# Designing a minibinder for CoA pyrophosphatase

The target was CoA pyrophosphatase from Alteromonadaceae.

Target sequence: MQKAEFLARFHSAPPLQPVPDHPLRKSGRSAAVLIPVVTHSNAISVLFTERAKHLKHHPGQVSFPGGKHEPDDPSLAHTAKREAWEEIALPDSHISIIGQLPPYRTISGFAMTAFVATVEPGFTLIPDGNEVSNTFEVPLSYLIKPEHYQTEYITRAGHTYPVYFIPWQDKMIWGATAALMNSLASIFTDNA

Starting minibinder: MEFKKGDFEAKLEKDEKGNKIATLYYKGKEIASLSLKNLPSIPEDNKKIILQSLIFDFAEEFE

Folding the sequences together gives this model.
Amino acid sequence: MQKAEFLARFHSAPPLQPVPDHPLRKSGRSAAVLIPVVTHSNAISVLFTERAKHLKHHPGQVSFPGGKHEPDDPSLAHTAKREAWEEIALPDSHISIIGQLPPYRTISGFAMTAFVATVEPGFTLIPDGNEVSNTFEVPLSYLIKPEHYQTEYITRAGHTYPVYFIPWQDKMIWGATAALMNSLASIFTDNA
Amino acid sequence: MEFKKGDFEAKLEKDEKGNKIATLYYKGKEIASLSLKNLPSIPEDNKKIILQSLIFDFAEEFE
């Protein structure tokens, strides 16, 4: 799939349903992520981060660039771009936000908004060695195939919710990241 | 395999059918469980990451 087809499919898709999740116990906690769709001339891919293994919270976890909303952020879209710059030096000049997914309520108690963006190639990433140890790209063609998703279920407070897992080489994309990727992928699964 | 943080404990266990689950406890009481039955070949490092992430997610939300 090339850039033009991706954009046509994304913009012509019906409104997405919210991903099944659980009620937040705390209010006022917002986070944003950028789903960076890198538009290579021959193929498109999705860019992920990997957290440094020495961190106290979520060591080694795979995620999209992003983080908590801060009082000085004028919008959640700004939060997503600010965090992408801080974590991996993804330049704003290469980013075009094309839309957002329905909010997802994370296990950690955040209302997370994912911004879907095309990213022009030709950038050089610099992972922040304190928070992000690595970045990698996964072909969109892999991420839109249902056979690459495994569904498990979390039960808490009498409620049961799906948790998705996407294995890729030696990486495991799961939790909120996989839920958001599943939501985006549903646009492209018309052959299912 | 198990991890603890304060009064939280996360363990890899088996349910009554022998399927793998990750169970989270607070002060010895089960508060959540995540099925892992469809992930038979999870590498050990990824299992560790899953358990650690569960305990940190719940501890942050619980507080």
């Amino acid at each position: 799939m090339q850039k033009a087809e991706f954009l046509a499919r994304f913009h012509s898709a019906p409104p997405l349903q919210p991903v099944p999740d659980h009620p937040l116990r705390k209010s006022g906690r917002s986070a944003a992520v950028l789903i960076p769709v890198v538009t290579h001339s021959n193929a498109i891919s999705v860019l992920f981060t990997e957290r440094a293994k020495h961190l106290k919270h979520h060591p080694g976890q795979v995620s999209f660039p992003g983080g908590k909303h801060e009082p000085d952020d004028p919008s959640l879209a700004h939060t997503a771009k600010r965090e992408a710059w801080e974590e991996i030096a993804l330049p704003d000049s290469h980013i075009s936000i094309i839309g957002q997914l329905p909010p997802y309520r994370t296990i950690s108690g955040f209302a997370m908004t994912a911004f879907v963006a095309t990213v022009e190639p030709g950038f050089t990433l610099i992972p922040d060695g304190n928070e992000v140890s690595n970045t990698f790209e996964v072909p969109l063609s892999y991420l839109i195939k249902p056979e690459h998703y495994q569904t498990e279920y979390i039960t808490r407070a009498g409620h049961t919710y799906p948790v998705y897992f996407i294995p890729w080489q030696d990486k495991m994309i799961w939790g909120a990241t996989a839920a958001l990727m599943n939501s985006l992928a549903s646009i492209f699964t018309d052959n299912a | 395999m198990e991890f603890k943080k304060g009064d939280f404990e996360a363990k890899l266990e088996k349910d009554e059918k022998g399927n793998k689950i990750a169970t989270l406890y607070y002060k010895g009481k089960e508060i959540a469980s995540l099925s892992l039955k469809n992930l038979p070949s999870i590498p050990e490092d990824n299992k560790k990451i899953i358990l650690q992430s569960l305990i940190f997610d719940f501890a942050e939300e619980f507080e």

All structures and effects on binding described here were computed, and none was measured.

Round 1. When L36N, I49Y and E63D were introduced into the binder, what followed was much looser predicted binding. Originally, I49 lay against target G60, while the backbones of L36 and E63 hydrogen-bonded to target E152 and K26. The variant could not be placed reliably, so its contacts offered no explanation.

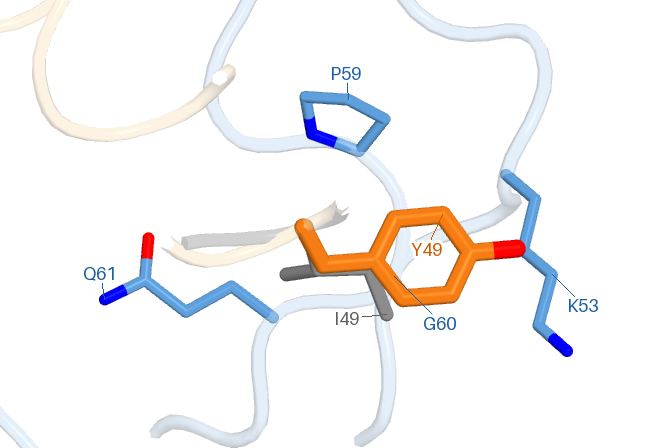
Binder I49Y near target K53, P59, G60 and Q61, with the old side chain gray, the new one orange and target residues blue. The close-ups each come from a single predicted structure, whose polar contacts are dashed; some don't hold up in repeat predictions, and the text doesn't count them.

Round 2. The predicted outcome of L34F, L36V and F58L was a less stable complex. On the binder's fourth strand, F34 touched more of the target than leucine had, adding E152, Y153 and F165 to I154 and V163, and L58 kept its partners. However, binder positions 35 to 37 lost hydrogen bonds to target Y153 and E152, which may have outweighed the extra packing.

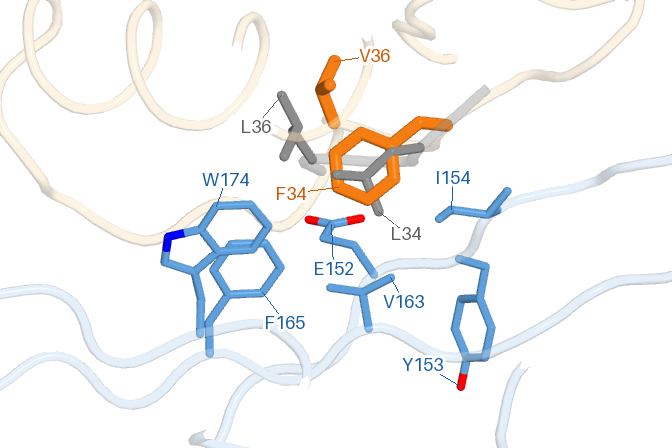
Binder L34F and L36V beside target E152, Y153, I154, V163, F165 and W174.

Round 3. The L34K, N38A and F62Y variant lost much of its predicted affinity. No dependable pose emerged. Plausibly, lysine's charge suited the greasy target pair I154 and V163 poorly, and alanine could not reproduce binder N38's hydrogen bond to the target T151 backbone.

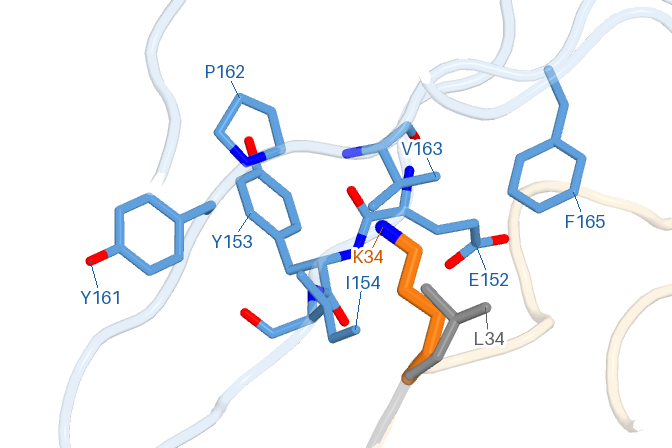
Binder L34K, laid onto the earlier pose, near target E152, I154, V163 and F165.

Round 4. Relative to the running best, K37R, N46H and F56D seemed to favor complex formation in the model, and all were carried forward. On the binder's helix, H46 kept asparagine's contact with target M172, added K171 and hydrogen-bonded to the D170 backbone. D56 traded phenylalanine's packing against target K56 for a hydrogen bond to the H58 backbone, while binder K5 picked up hydrogen bonds to target K56 and H57. These polar links probably helped, since R37 merely kept its backbone bond.

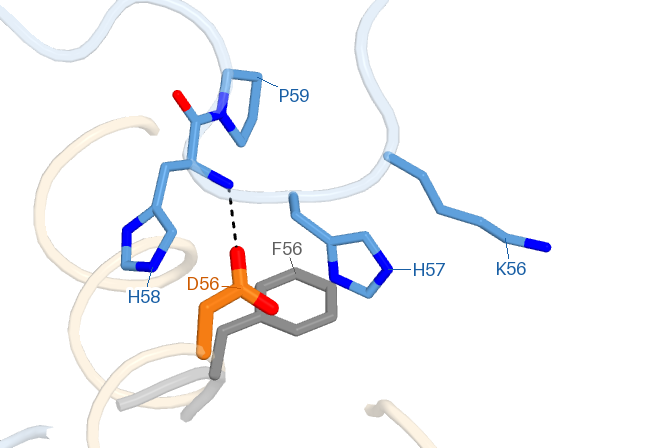
Binder F56D beside target K56, H57, H58 and P59.

Round 5. Introducing S33V, R37H and D45E gave tighter predicted binding, and this became the running best. The longer E45 retained aspartate's salt bridge to target K53 and also packed against it. Binder V33 and H37 kept their backbone bonds to target T155 and E152. Valine generally suits strands, so it may have steadied the pairing, but no replacement was tested alone.

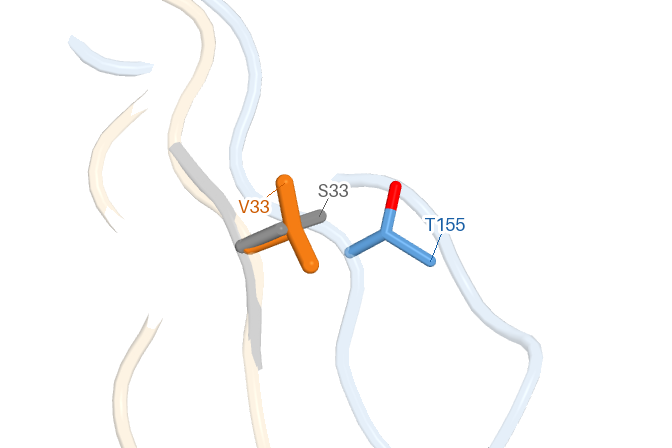
Binder S33V opposite target T155.

Round 6. The computed outcome of K5W, S53M and D57S was a greatly destabilized complex. Binder W5 lost lysine's hydrogen bonds to target K56 and H57, and S57 only grazed target I107 and S108, where aspartate had packed. Binder M53 reached target Q61 as well as W174, apparently without making up for those losses.

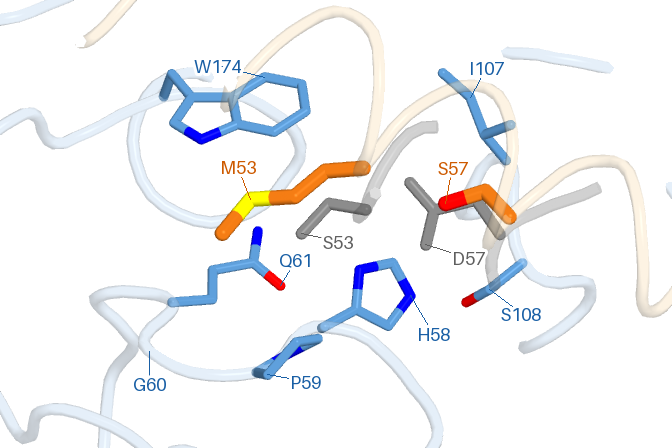
Binder S53M and D57S near target H58, Q61, I107, S108 and W174.

Round 7. The Q52M, D57S and F58E variant lost predicted affinity. Binder M52 and S57 kept their partners. E58 formed a salt bridge with target R156 but gave up phenylalanine's packing against I107 and I154, suggesting that a charge pair was a poor substitute for covering those hydrophobic residues. Binder E60 also lost its salt bridge to target K68.

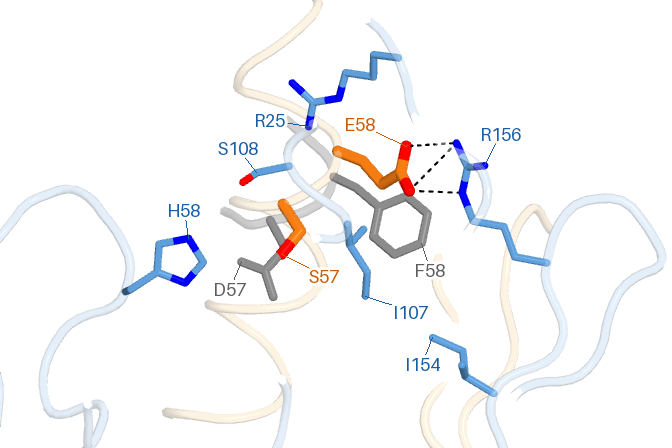
Binder F58E and D57S near target R25, I107, S108, I154 and R156.

Round 8. Against the running best, V33F, L36F and E60F seemed to strongly disfavor the modelled complex. Without a negative charge, binder F60 lost the salt bridge to target K68, and its contacts with R29 and F110 went too. F36 lost the backbone bond to target E152. Either change could have outweighed F33's new packing against target T155.

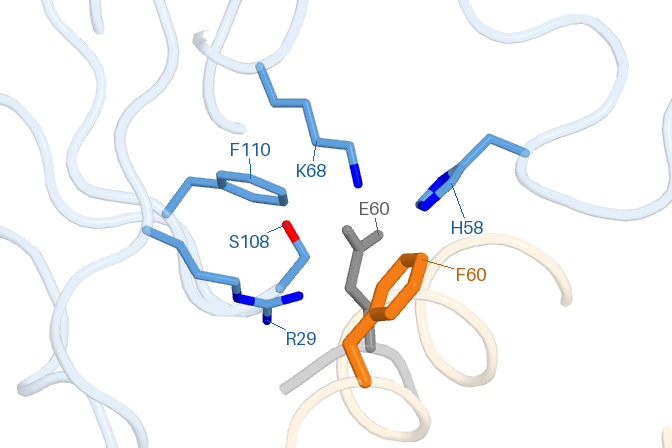
Binder E60F near target R29, H58, K68, S108 and F110.

Round 9. With A32L, F58N and E63R in place, predicted binding loosened. Binder L32 added contact with target R156, but R63 let go of target K26. N58 hydrogen-bonded to target R156 while leaving I107 and I154, again hinting that polar side chains served this spot poorly.

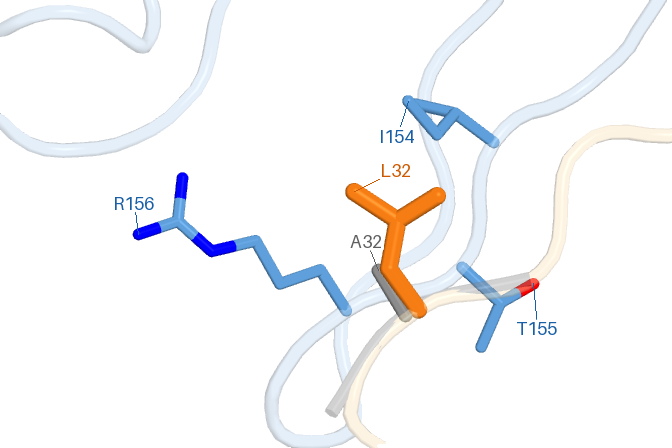
Binder A32L beside target I154, T155 and R156.

Round 10. The predicted outcome of L39Y, I50V and E61K was a far less stable complex. Binder E61 had formed salt bridges with target R25 and R156. Lysine lost both and put a positive charge beside R156, a likely source of repulsion. Binder Y39 also lost steady contact with the target, while V50 stayed against target F165 and W174.

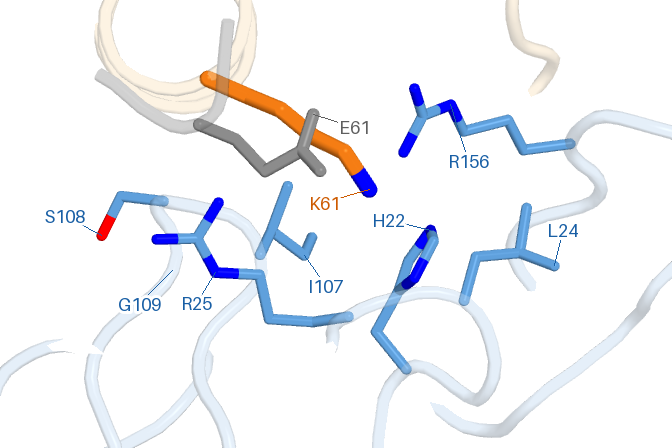
Binder E61K near target R25, I107, S108 and R156.

Round 11. The I31F, L34V and E63I variant suffered a large drop in predicted affinity. Binder position 31 remained peripheral, and I63 kept the backbone bond to target K26. The shorter V34 touched target I154 but no longer reached V163, which may have left a gap. Binder K5 also loosened its hold on target K56.

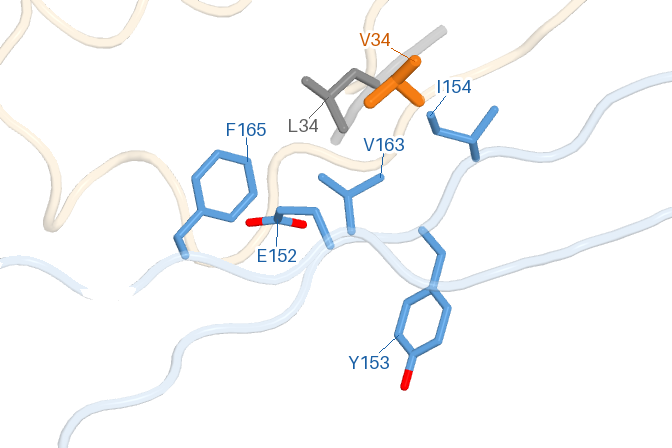
Binder L34V near target E152, Y153, I154, V163 and F165.

Round 12. Compared with the running best, A32M, L34I and D57M appeared to disfavor the computed complex heavily. Like valine, binder I34 missed target V163, suggesting that branching near the backbone fitted badly here. M32 added target R156, and M57 exchanged target S108 for W174. Meanwhile, binder F58 lost target I154 and binder E60 lost target K68.

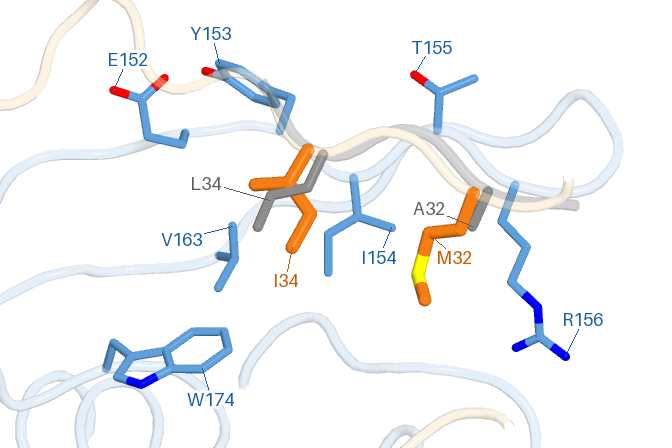
Binder L34I and A32M near target I154, T155, R156, V163 and W174.

Round 13. Introducing K5R, E60D and E63K led to looser predicted binding. Binder R5 and K63 preserved their hydrogen bonds. D60 kept the negative charge but held only target S108, losing K68, R29 and F110. Glutamate's extra carbon therefore seemed to matter for reach.

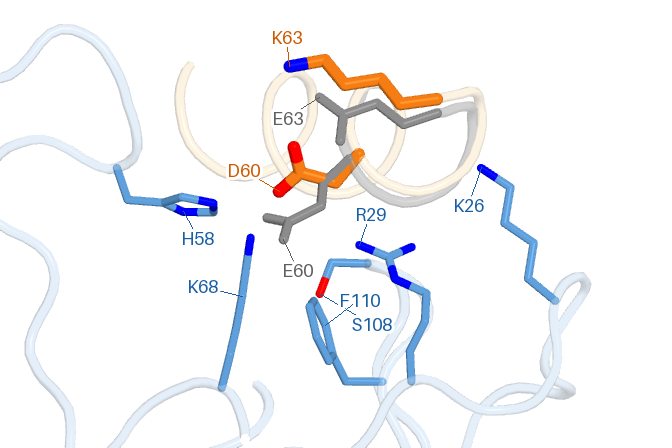
Binder E60D and E63K near target K26, R29, K68, S108 and F110.

Round 14. The outcome of N19F, H37K and L39Q was a complex of about the same predicted stability, so the running best stood. Binder position 19 stayed off the interface. K37 and Q39 retained their backbone bonds to target E152, although Q39 shed leucine's packing against target Q150, E152 and F165. This loop appeared to rely more on its backbone than on that packing.

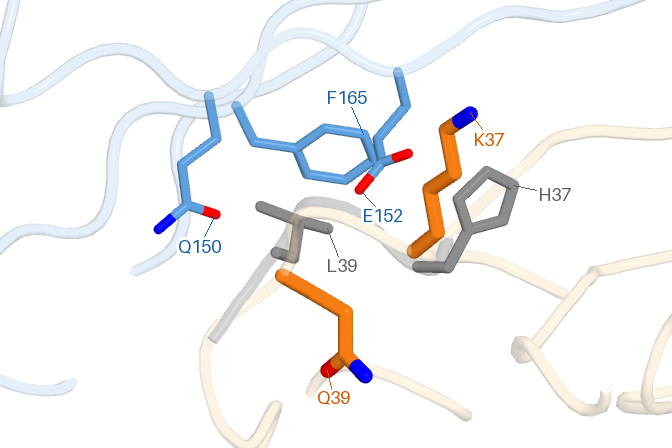
Binder L39Q and H37K beside target Q150, E152 and F165.

Round 15. The L34M, S35R and H46E variant lost predicted affinity. Binder M34 still reached target V163, but R35 kept only the backbone pairing among serine's hydrogen bonds to target E152 and Y153. E46 lost histidine's bond to the target D170 backbone and its packing against K171, perhaps because it brought one acid near another.

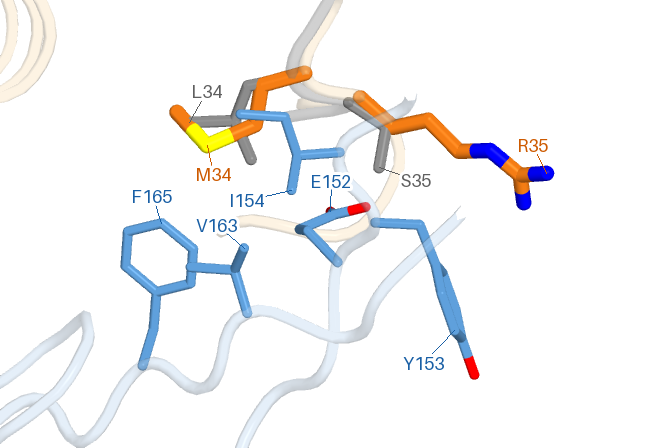
Binder L34M and S35R beside target E152, Y153, I154, V163 and F165.

Round 16. Relative to the running best, L39I, I50P and D57E seemed to sharply disfavor complex formation in the model. Binder I39 kept only target E152, and E57 swapped target S108 for H58. P50 still touched target F165 and W174, but proline tends to distort helices, which might explain why nearby binder E45 lost its salt bridge to target K53.

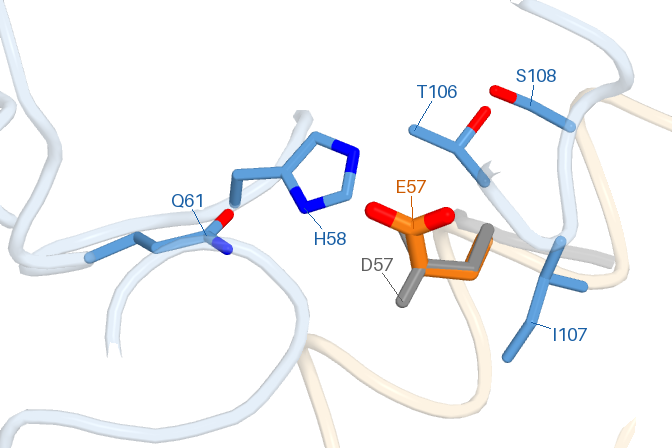
Binder D57E near target H58, Q61, T106, I107 and S108.

Round 17. When V33A, S53V and D56L were introduced, predicted binding became much looser. Binder A33 kept its strand pairing, and V53 added contact with target H58. L56 lost aspartate's hydrogen bond to the target H58 backbone, and binder K5 lost its bonds to target K56 and H57. This reversed changes seen in round 4, suggesting that D56 and K5 worked together.

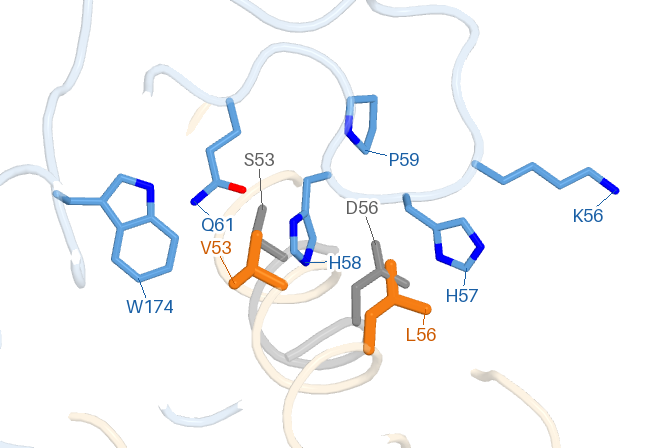
Binder D56L and S53V near target K56, H57, H58, P59 and W174.

The best design overall came from round 5. It carried S33V, K37H, D45E, N46H and F56D, had a confidently modelled interface and was predicted to bind far better than the start.

Final sequence: MEFKKGDFEAKLEKDEKGNKIATLYYKGKEIAVLSLHNLPSIPEEHKKIILQSLIDDFAEEFE

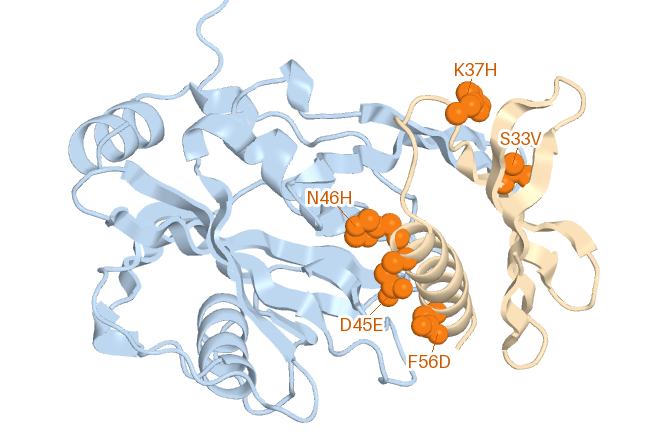
The final complex, with the target pale blue, the binder pale orange and side chains that differ from the start as orange spheres.

What did this target want? Replacements always came in groups, so each preference is an inference. The predictions favored a binder strand paired with target Y153 and T155, followed by a loop offering backbone hydrogen bonds to target E152. Along that strand, they favored leucine at binder position 34, reaching target I154 and V163, and a small hydrogen-bonding serine at 35. Position 37 tolerated several side chains.

On the binder's helix, the predictions favored glutamates at 45, 60 and 61, facing target K53, K68 and the R25/R156 pair, respectively. They also favored histidine at 46 beside target D170 to M172, and aspartate at 56 with lysine at 5 along target K56 to H58. Binder D57 lay against target I107 and S108, while I50 and F58 supplied hydrophobic cover for target F165/W174 and I107/I154.

The predictions argued against a positive charge at binder position 61, a shorter or uncharged residue at 60, polar residues at 58, valine, isoleucine or lysine at 34, and proline in the helix. Added bulk did not pay off when hydrogen bonds or salt bridges were lost along with it.